Recognition of a peroxiredoxin surface by a helical minibinder

A site that mixes nonpolar side chains with backbone amides, lysines and arginine poses a double problem: a partner must cover the hydrocarbon while compensating any polar group it deprives of water. The target here, a thioredoxin-dependent peroxiredoxin from Candidatus Berkelbacteria, presented such a site to a 64-residue minibinder. All structures and outcomes were predicted computationally, and none was tested by experiment.

Target sequence: MPIVVGETQHQDKIDLSSFLGDQNVVLYFYPKDNTPGCSLEAKGFNQLISDFEKLQTQVVGVSTDTKVSHTSFCGKYQLNFPLIADSDLRVSKLLGVVGKNGKTAMRATFVIDKKGVVRKIYENVKPAGHAKEVLNFLSSNLF

Starting binder: SGEERARLRRRARDLAPLLIDAFEMLVRQIRSGEAEEDPDFFRETVEAAVDIYEMLVDTLRRLA

Structure prediction before any mutation:
Amino acid sequence: MPIVVGETQHQDKIDLSSFLGDQNVVLYFYPKDNTPGCSLEAKGFNQLISDFEKLQTQVVGVSTDTKVSHTSFCGKYQLNFPLIADSDLRVSKLLGVVGKNGKTAMRATFVIDKKGVVRKIYENVKPAGHAKEVLNFLSSNLF
Amino acid sequence: SGEERARLRRRARDLAPLLIDAFEMLVRQIRSGEAEEDPDFFRETVEAAVDIYEMLVDTLRRLA
């Protein structure tokens, strides 16, 4: 299990180790709140959130935006999953997904099982249809 | 079917605001000079707009 701890848009902390033995984690990184691609991707995950819950899977988003930005982004689309504010790039650096500009995360997704093992990595993610792609992977590869 | 058409109509209603937002972002990036200052972000915005457009057109054609 990668060591991922961060503050969410709800002013609390999330630690992915708390899901060990209980839930899979879909940890997805995106460049910037309120951009068309990031909005399309977030809505896709949100529309399928009940399906992820049925597969005992927590969706967690990560960007280098502030908690304030995440609160607004979450409110605009009524997102039902936590967003980590990685403004110091700590999580993005740990997972090797810092973009070329050195300031934002690349669009990438990690599927982590209940034992903390990374089972799938999506790099250079295309926002359209991505949430369904991840859900299909989980459905076909029950851990 | 009636359920499939309802689903497609809802999909179209969800996609239209995203396409509007994408075009507004592109216009802003072009007029402000941001498109030249951050070409990777501009390219991502264009690609997202194209994807949303294609999804919306596909949805509308299925409703036709």
């Amino acid at each position: 299990m990668p060591i991922v701890v961060g503050e969410t848009q709800h002013q609390d902390k999330i630690d992915l180790s708390s899901f060990l033995g209980d839930q899979n984690v879909v940890l997805y990184f995106y460049p910037k709140d309120n951009t068309p691609g990031c909005s399309l991707e977030a809505k896709g995950f949100n529309q399928l959130i009940s399906d992820f819950e049925k597969l005992q899977t927590q969706v967690v988003g990560v960007s280098t935006d502030t908690k304030v930005s995440h609160t607004s982004f979450c409110g605009k689309y009524q997102l039902n999953f936590p967003l980590i504010a990685d403004s110091d790039l700590r999580v993005s650096k740990l997972l090797g997904v810092v973009g070329k500009n050195g300031k934002t995360a690349m669009r990438a997704t990690f599927v982590i099982d209940k034992k903390g093992v990374v089972r799938k990595i999506y790099e250079n993610v295309k926002p359209a249809g991505h949430a369904k792609e991840v859900l299909n992977f989980l459905s076909s590869n029950l851990f | 079917s009636g359920e499939e058409r309802a689903r497609l109509r809802r999909r179209a209603r969800d996609l239209a605001p995203l396409l509007i937002d994408a075009f507004e972002m592109l216009v802003r990036q072009i007029r402000s000079g941001e498109a030249e200052e951050d070409p990777d972000f501009f390219r991502e915005t264009v690609e997202a707009a194209v994807d949303i457009y294609e999804m919306l057109v596909d949805t509308l054609r299925r409703l036709a």

In the starting model, Ala22 and Met25 of the binder's first helix and Thr45 and Ala48 of its second gathered around target Pro36. Each mutant was made from, and compared with, the best design to that point, called the parent.

Mutant 1. Carrying F41N and D51F, the modelled complex appeared less stable than the parent's. On the second helix, binder Phe41 had rested against target Thr35, while Asp51 had paired with target Lys126 and touched Ala128. Sacrificing both aromatic packing and a salt bridge was a plausible cause, but the mutant could not be placed reliably on the target. Both edits were dropped.

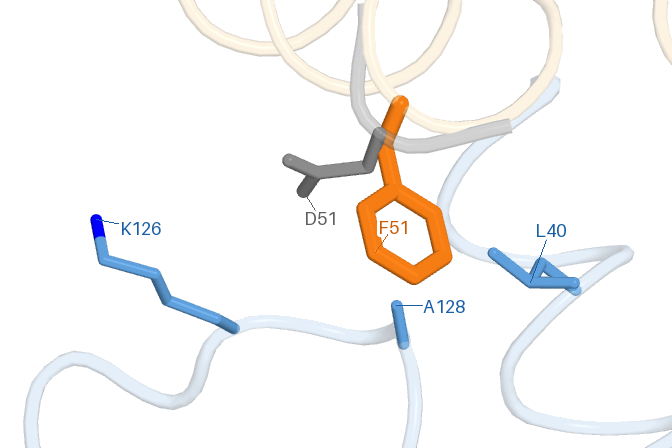
D51F beside target Leu40, Lys126 and Ala128, with the old side chain gray, the new one orange and target residues blue. Only one of the repeated predictions is pictured each time, with dashes for its possible hydrogen bonds; the description keeps to bonds found in a majority of the models.

Mutant 2. When E44Q, A48V and D51N were applied, contact with the target was predicted to weaken. The amides removed the charges that had paired with target Arg107 and Lys126, and valine added bulk beside target Pro36. No dependable binding geometry emerged to distinguish these effects, and the parent was retained.

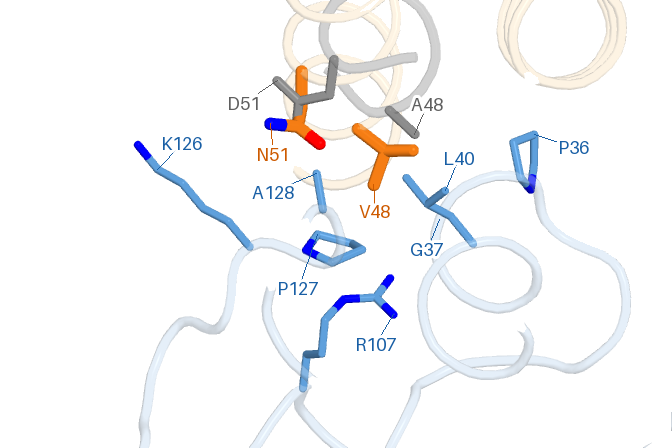
A48V and D51N near target Pro36, Arg107, Lys126 and Ala128.

Mutant 3. The computed effect of L18A and F41L on binding was negative. Binder Leu18, on the first helix, had reached target Leu40, Lys43 and Tyr77, a patch that a methyl group would probably cover poorly. However, the ring against target Thr35 was removed too, and the new contacts were uncertain. Neither edit was kept.

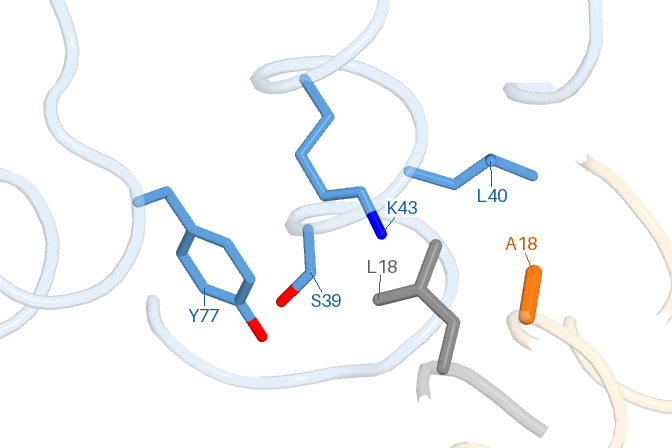
L18A facing target Ser39, Leu40, Lys43 and Tyr77.

Mutant 4. After T45D, the binder was predicted to hold the target far more tightly than the parent did. Asp45 lay against target Pro36 as threonine had, and the differences arose elsewhere: binder Leu18 reached target Ser39, binder Asp21 hydrogen-bonded to target Tyr77, and binder Met25 met target Asn34. Better seating of the first helix apparently outweighed a lost salt bridge between binder Glu44 and target Arg107. This mutant became the parent.

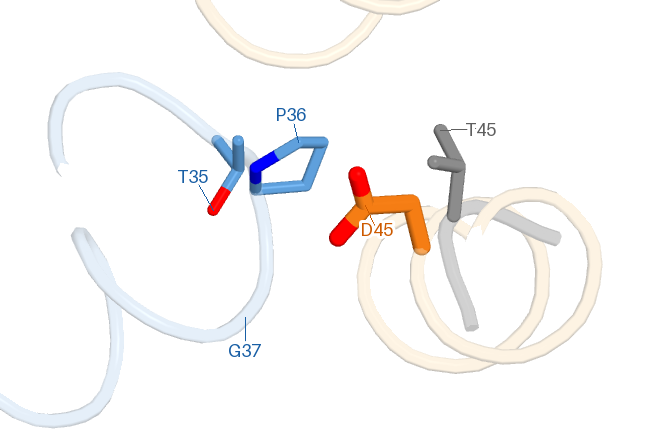
T45D beside target Thr35, Pro36 and Gly37.

Mutant 5. Versus the parent, D51N was expected to bind worse, and it was discarded. In this parent, binder Asp51 simply leaned on target Ala128, and asparagine did likewise, so the contacts did not explain the loss. Longer-range attraction to target Lys126 may have favored the acid.

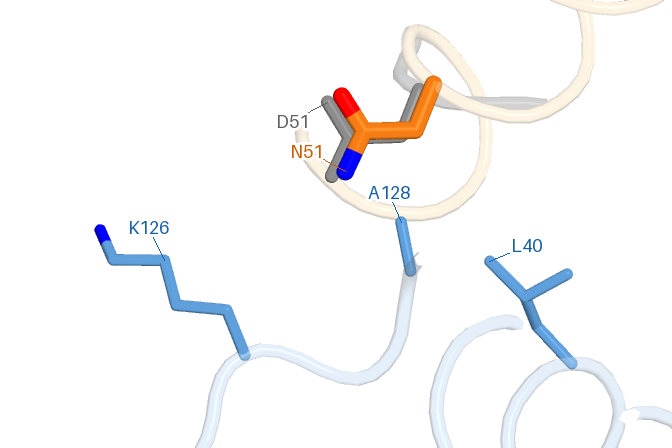
D51N near target Leu40, Lys126 and Ala128.

Mutant 6. D21F and A48Y left the binder's predicted hold far looser than the parent's. Binder Asp21 had formed a salt bridge with target Lys76 and a hydrogen bond with Tyr77, neither possible for a phenyl ring. Tyrosine may also have crowded target Pro36, where alanine had fitted. The mutant found no well-defined placement and was set aside.

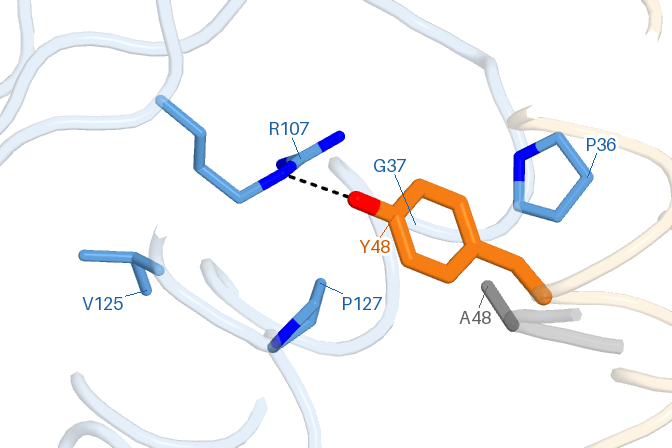
A48Y among target Pro36, Gly37, Arg107, Val125 and Pro127.

Mutant 7. Carrying L18F and A49Q, the modelled complex appeared far less stable than the parent's. Binder Leu18 had covered target Ser39, Leu40, Lys43 and Tyr77, whereas Ala49, on the binder's second helix, had only grazed target Pro36. Both edits added volume, but without a trustworthy structure neither could be blamed. The parent stood.

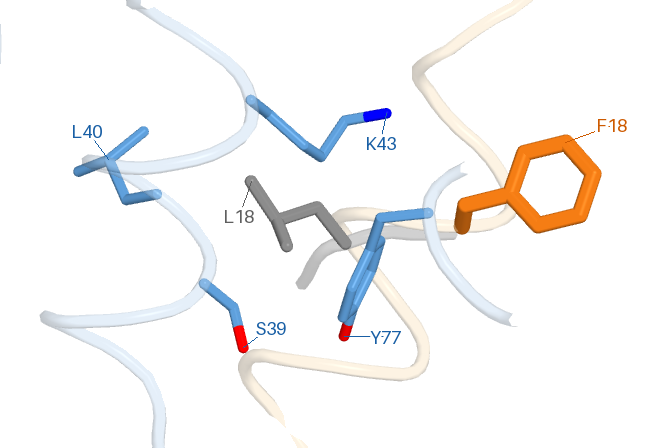
L18F, superimposed on the parent's pose, near target Ser39, Leu40, Lys43 and Tyr77.

Mutant 8. When L18F and I20P were applied, contact with the target was predicted to strengthen, and both were carried forward. Binder Phe18 covered the same residues as leucine, while position 20 made no lasting contact before or after. Binder Asp14 gained a salt bridge to target Lys43, and binder Asp45 a hydrogen bond to the backbone of target Gly37. Proline, which tends to bend helices, may have adjusted the first helix to suit the ring, although the edits' contributions were not separated.

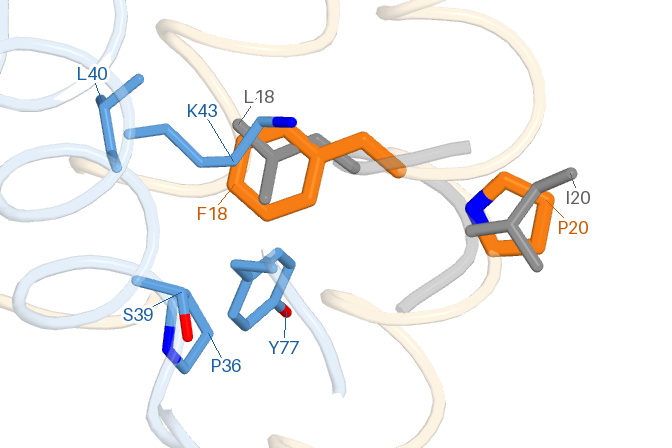
L18F and I20P with target Pro36, Ser39, Leu40, Lys43 and Tyr77.

Mutant 9. The computed effect of F41Y and A48F on binding was strongly negative. Binder Tyr41 kept the parent's contact with target Pro31 but lost Thr35, and binder Phe48 spread beyond target Pro36 to Gly37, Leu40 and Pro127. The binder shifted, its Phe18 leaving target Lys43 and Tyr77 and its Asp14 losing the salt bridge. The new ring at 48 probably acted as a wedge, gaining local contact at the expense of the overall fit. Both edits were rejected.

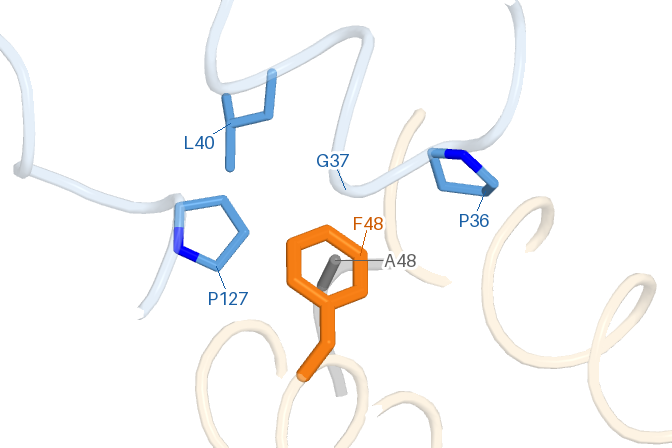
A48F against target Pro36, Gly37, Leu40 and Pro127.

Mutant 10. After M25G, the binder was predicted to hold the target far more loosely than the parent did. Binder Met25 had stretched along target Asn34, Thr35 and Pro36, whereas glycine scarcely reached Asn34 and Pro36. Lost packing was the likeliest cause, perhaps compounded by glycine's poor helix propensity. Methionine stayed.

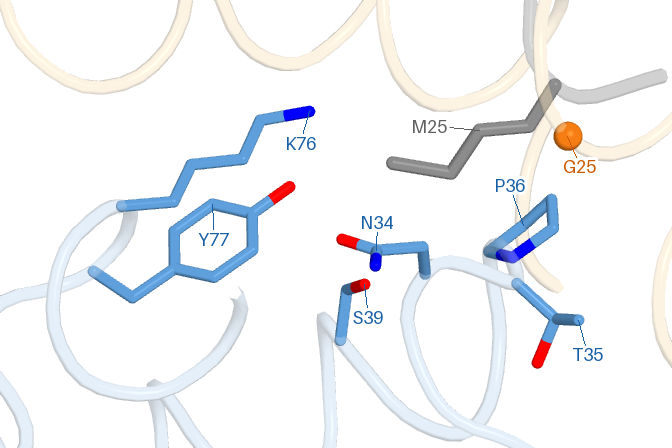
M25G beside target Asn34, Thr35 and Pro36.

Mutant 11. Versus the parent, the combination of D14N, F18L and F41I was expected to bind far worse. Binder Asn14 exchanged the salt bridge to target Lys43 for a backbone hydrogen bond and contact with target Gln47. Binder Leu18 kept the ring's partners, but Ile41 left target Pro31 and Thr35 and merely brushed Asn101. The bond from binder Asp45 to target Gly37 also vanished. These losses may have accumulated, and no edit was adopted.

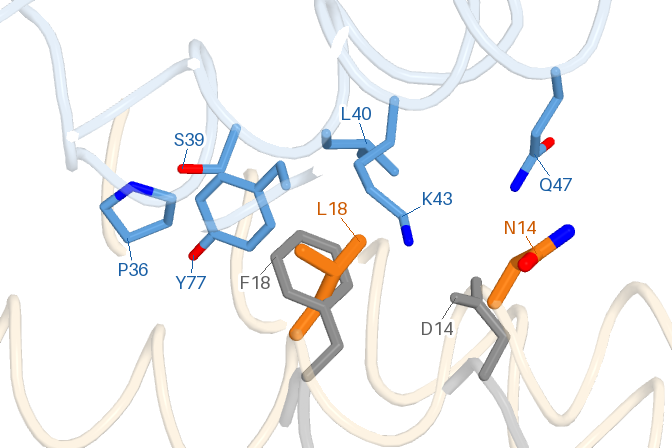
F18L and D14N near target Leu40, Lys43, Gln47 and Tyr77.

Mutant 12. F41L, D45N and A48D left the predicted hold far looser than the parent's. Binder Leu41 only skimmed target Pro31, Lys32 and Asn101, and binder Asn45 gave up target Pro36 and Gly37. Binder Asp48 paired with target Arg107 and touched Gly37, but the binder moved, breaking the salt bridge from its Glu34 to target Lys32. The new ion pair apparently could not repay the disruption, and the parent remained.

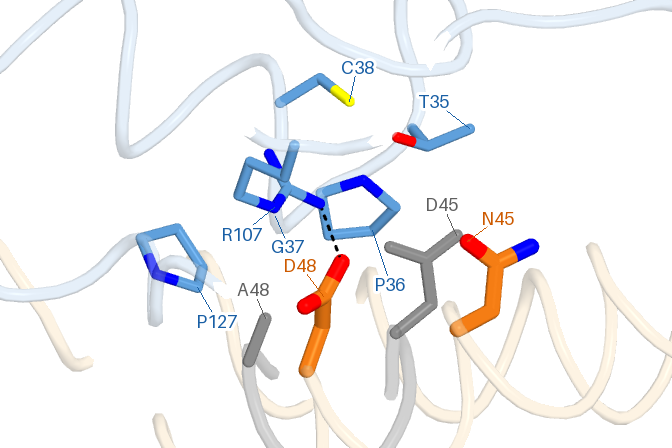
A48D and D45N near target Thr35, Pro36, Gly37 and Arg107.

Mutant 13. Carrying D40E, the modelled complex appeared about as stable as the parent's. Neither acid at this second-helix position engaged the target steadily, so an extra methylene presumably mattered little. Aspartate was retained.

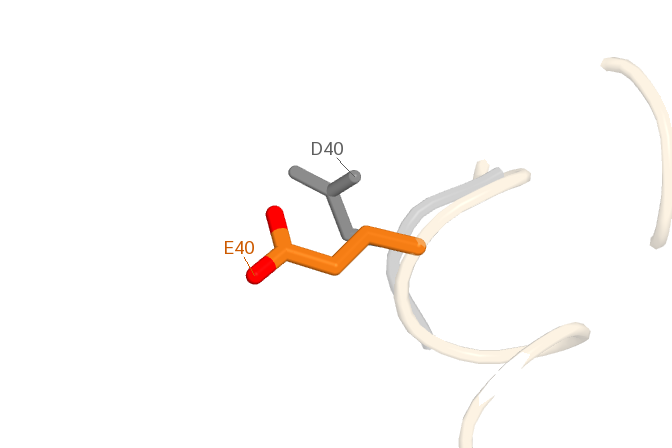
D40E, with no target residue close enough to draw.

Mutant 14. When R13E was applied, contact with the target was predicted to persist essentially unchanged. This first-helix position had no regular partner on the target with either charge, which probably explained its tolerance. The edit was not kept.

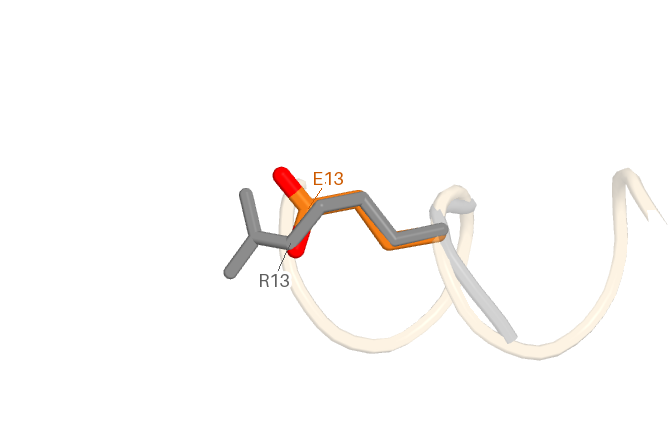
R13E, with no target residue within drawing range.

Mutant 15. The computed effect of A22T, F41L and A49Q on binding was positive, and all three entered the parent. Binder Thr22 still met target Pro36, which binder Gln49, like alanine, only grazed. Binder Leu41 kept target Pro31 but released Thr35. Nearby, binder Asp38 gained a hydrogen bond to target Asn101, and binder Asp40 and Glu44 formed salt bridges to target Lys100 and Arg107, respectively. The smaller residue at 41 may have let these acids approach, though it had brought no evident benefit in other combinations.

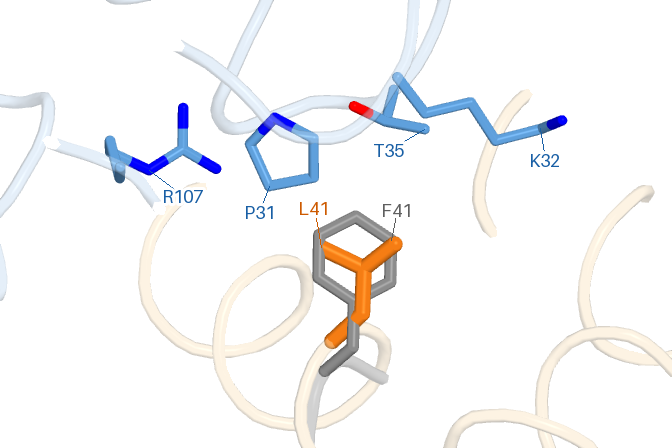
F41L among target Pro31, Lys32, Thr35 and Arg107.

Mutant 16. After T22A, the binder was predicted to hold the target about as tightly as the parent did. Either side chain sat against target Pro36, suggesting that the preceding gain had come from F41L, A49Q or both. Threonine remained.

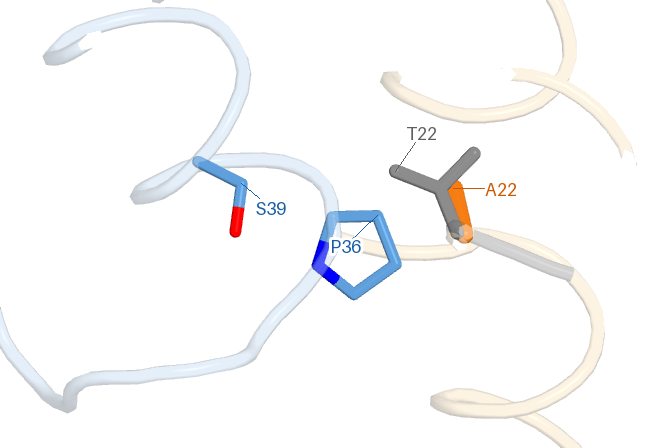
T22A beside target Pro36 and Ser39.

Mutant 17. Versus the parent, A6E with F18L was expected to bind worse. Binder position 6, on the first helix, had no stable target contact in either form. Binder Leu18 kept target Leu40, Lys43 and Tyr77 but lost Ser39, and binder Glu44 parted from target Arg107. Reduced coverage at 18 seemed the likelier cause, though the added charge could not be excluded. Both edits were dropped.

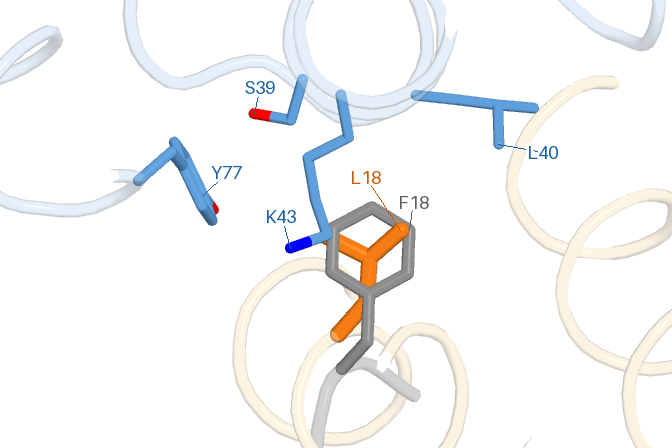
F18L facing target Ser39, Leu40, Lys43 and Tyr77.

Mutant 18. D38F left the predicted hold far looser than the parent's, and was rejected. Asp38, in the loop joining the binder's helices, had hydrogen-bonded to target Asn101. A phenyl ring could not replace that bond and may have disturbed the loop, but no reliable complex was obtained to show this.

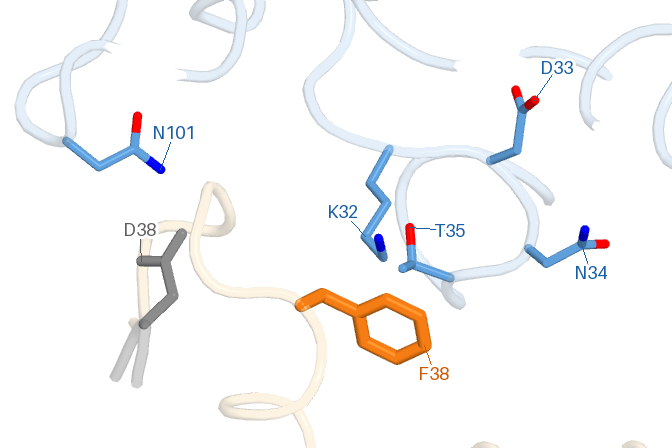
D38F, superimposed on the parent's pose, near target Lys32, Asn34, Thr35 and Asn101.

The best design was mutant 15, which carried L18F, I20P, A22T, F41L, T45D and A49Q and was predicted to bind far better than the starting binder.

Final binder: SGEERARLRRRARDLAPFLPDTFEMLVRQIRSGEAEEDPDLFREDVEAQVDIYEMLVDTLRRLA

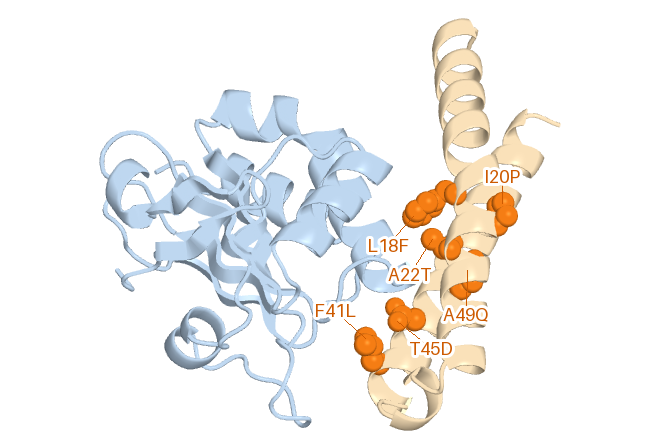
The final complex, with the target pale blue, the binder pale orange and side chains that differ from the start as orange spheres.

The predictions favored a snug enclosure of target Pro36, built from binder Met25 and Leu26, alanine or threonine at 22, alanine at 48, and an aspartate at 45 able to bond to the backbone of target Gly37. Beside it, binder Phe18, Ile52 and Met55 covered target Leu40, and binder Leu41 covered target Pro31. Around this core the models favored acids: binder Asp14, Asp21, Glu34, Asp40 and Glu44 faced target Lys43, Lys76, Lys32, Lys100 and Arg107, respectively. Single edits supported Met25, Asp38, Asp45 and Asp51 of the binder most directly.

The predictions disfavored stripping the side chain from binder position 25, putting a ring at 38 or neutralizing 51. Every mutant with a larger residue at 48 also lost ground, although always alongside other edits. The preferences for binder Phe18 and Leu41 depended on context. Indeed, L18F and A49Q fared badly as a pair, yet both belonged to the design with the best predicted binding, where Pro20, Thr22 and Leu41 accompanied them.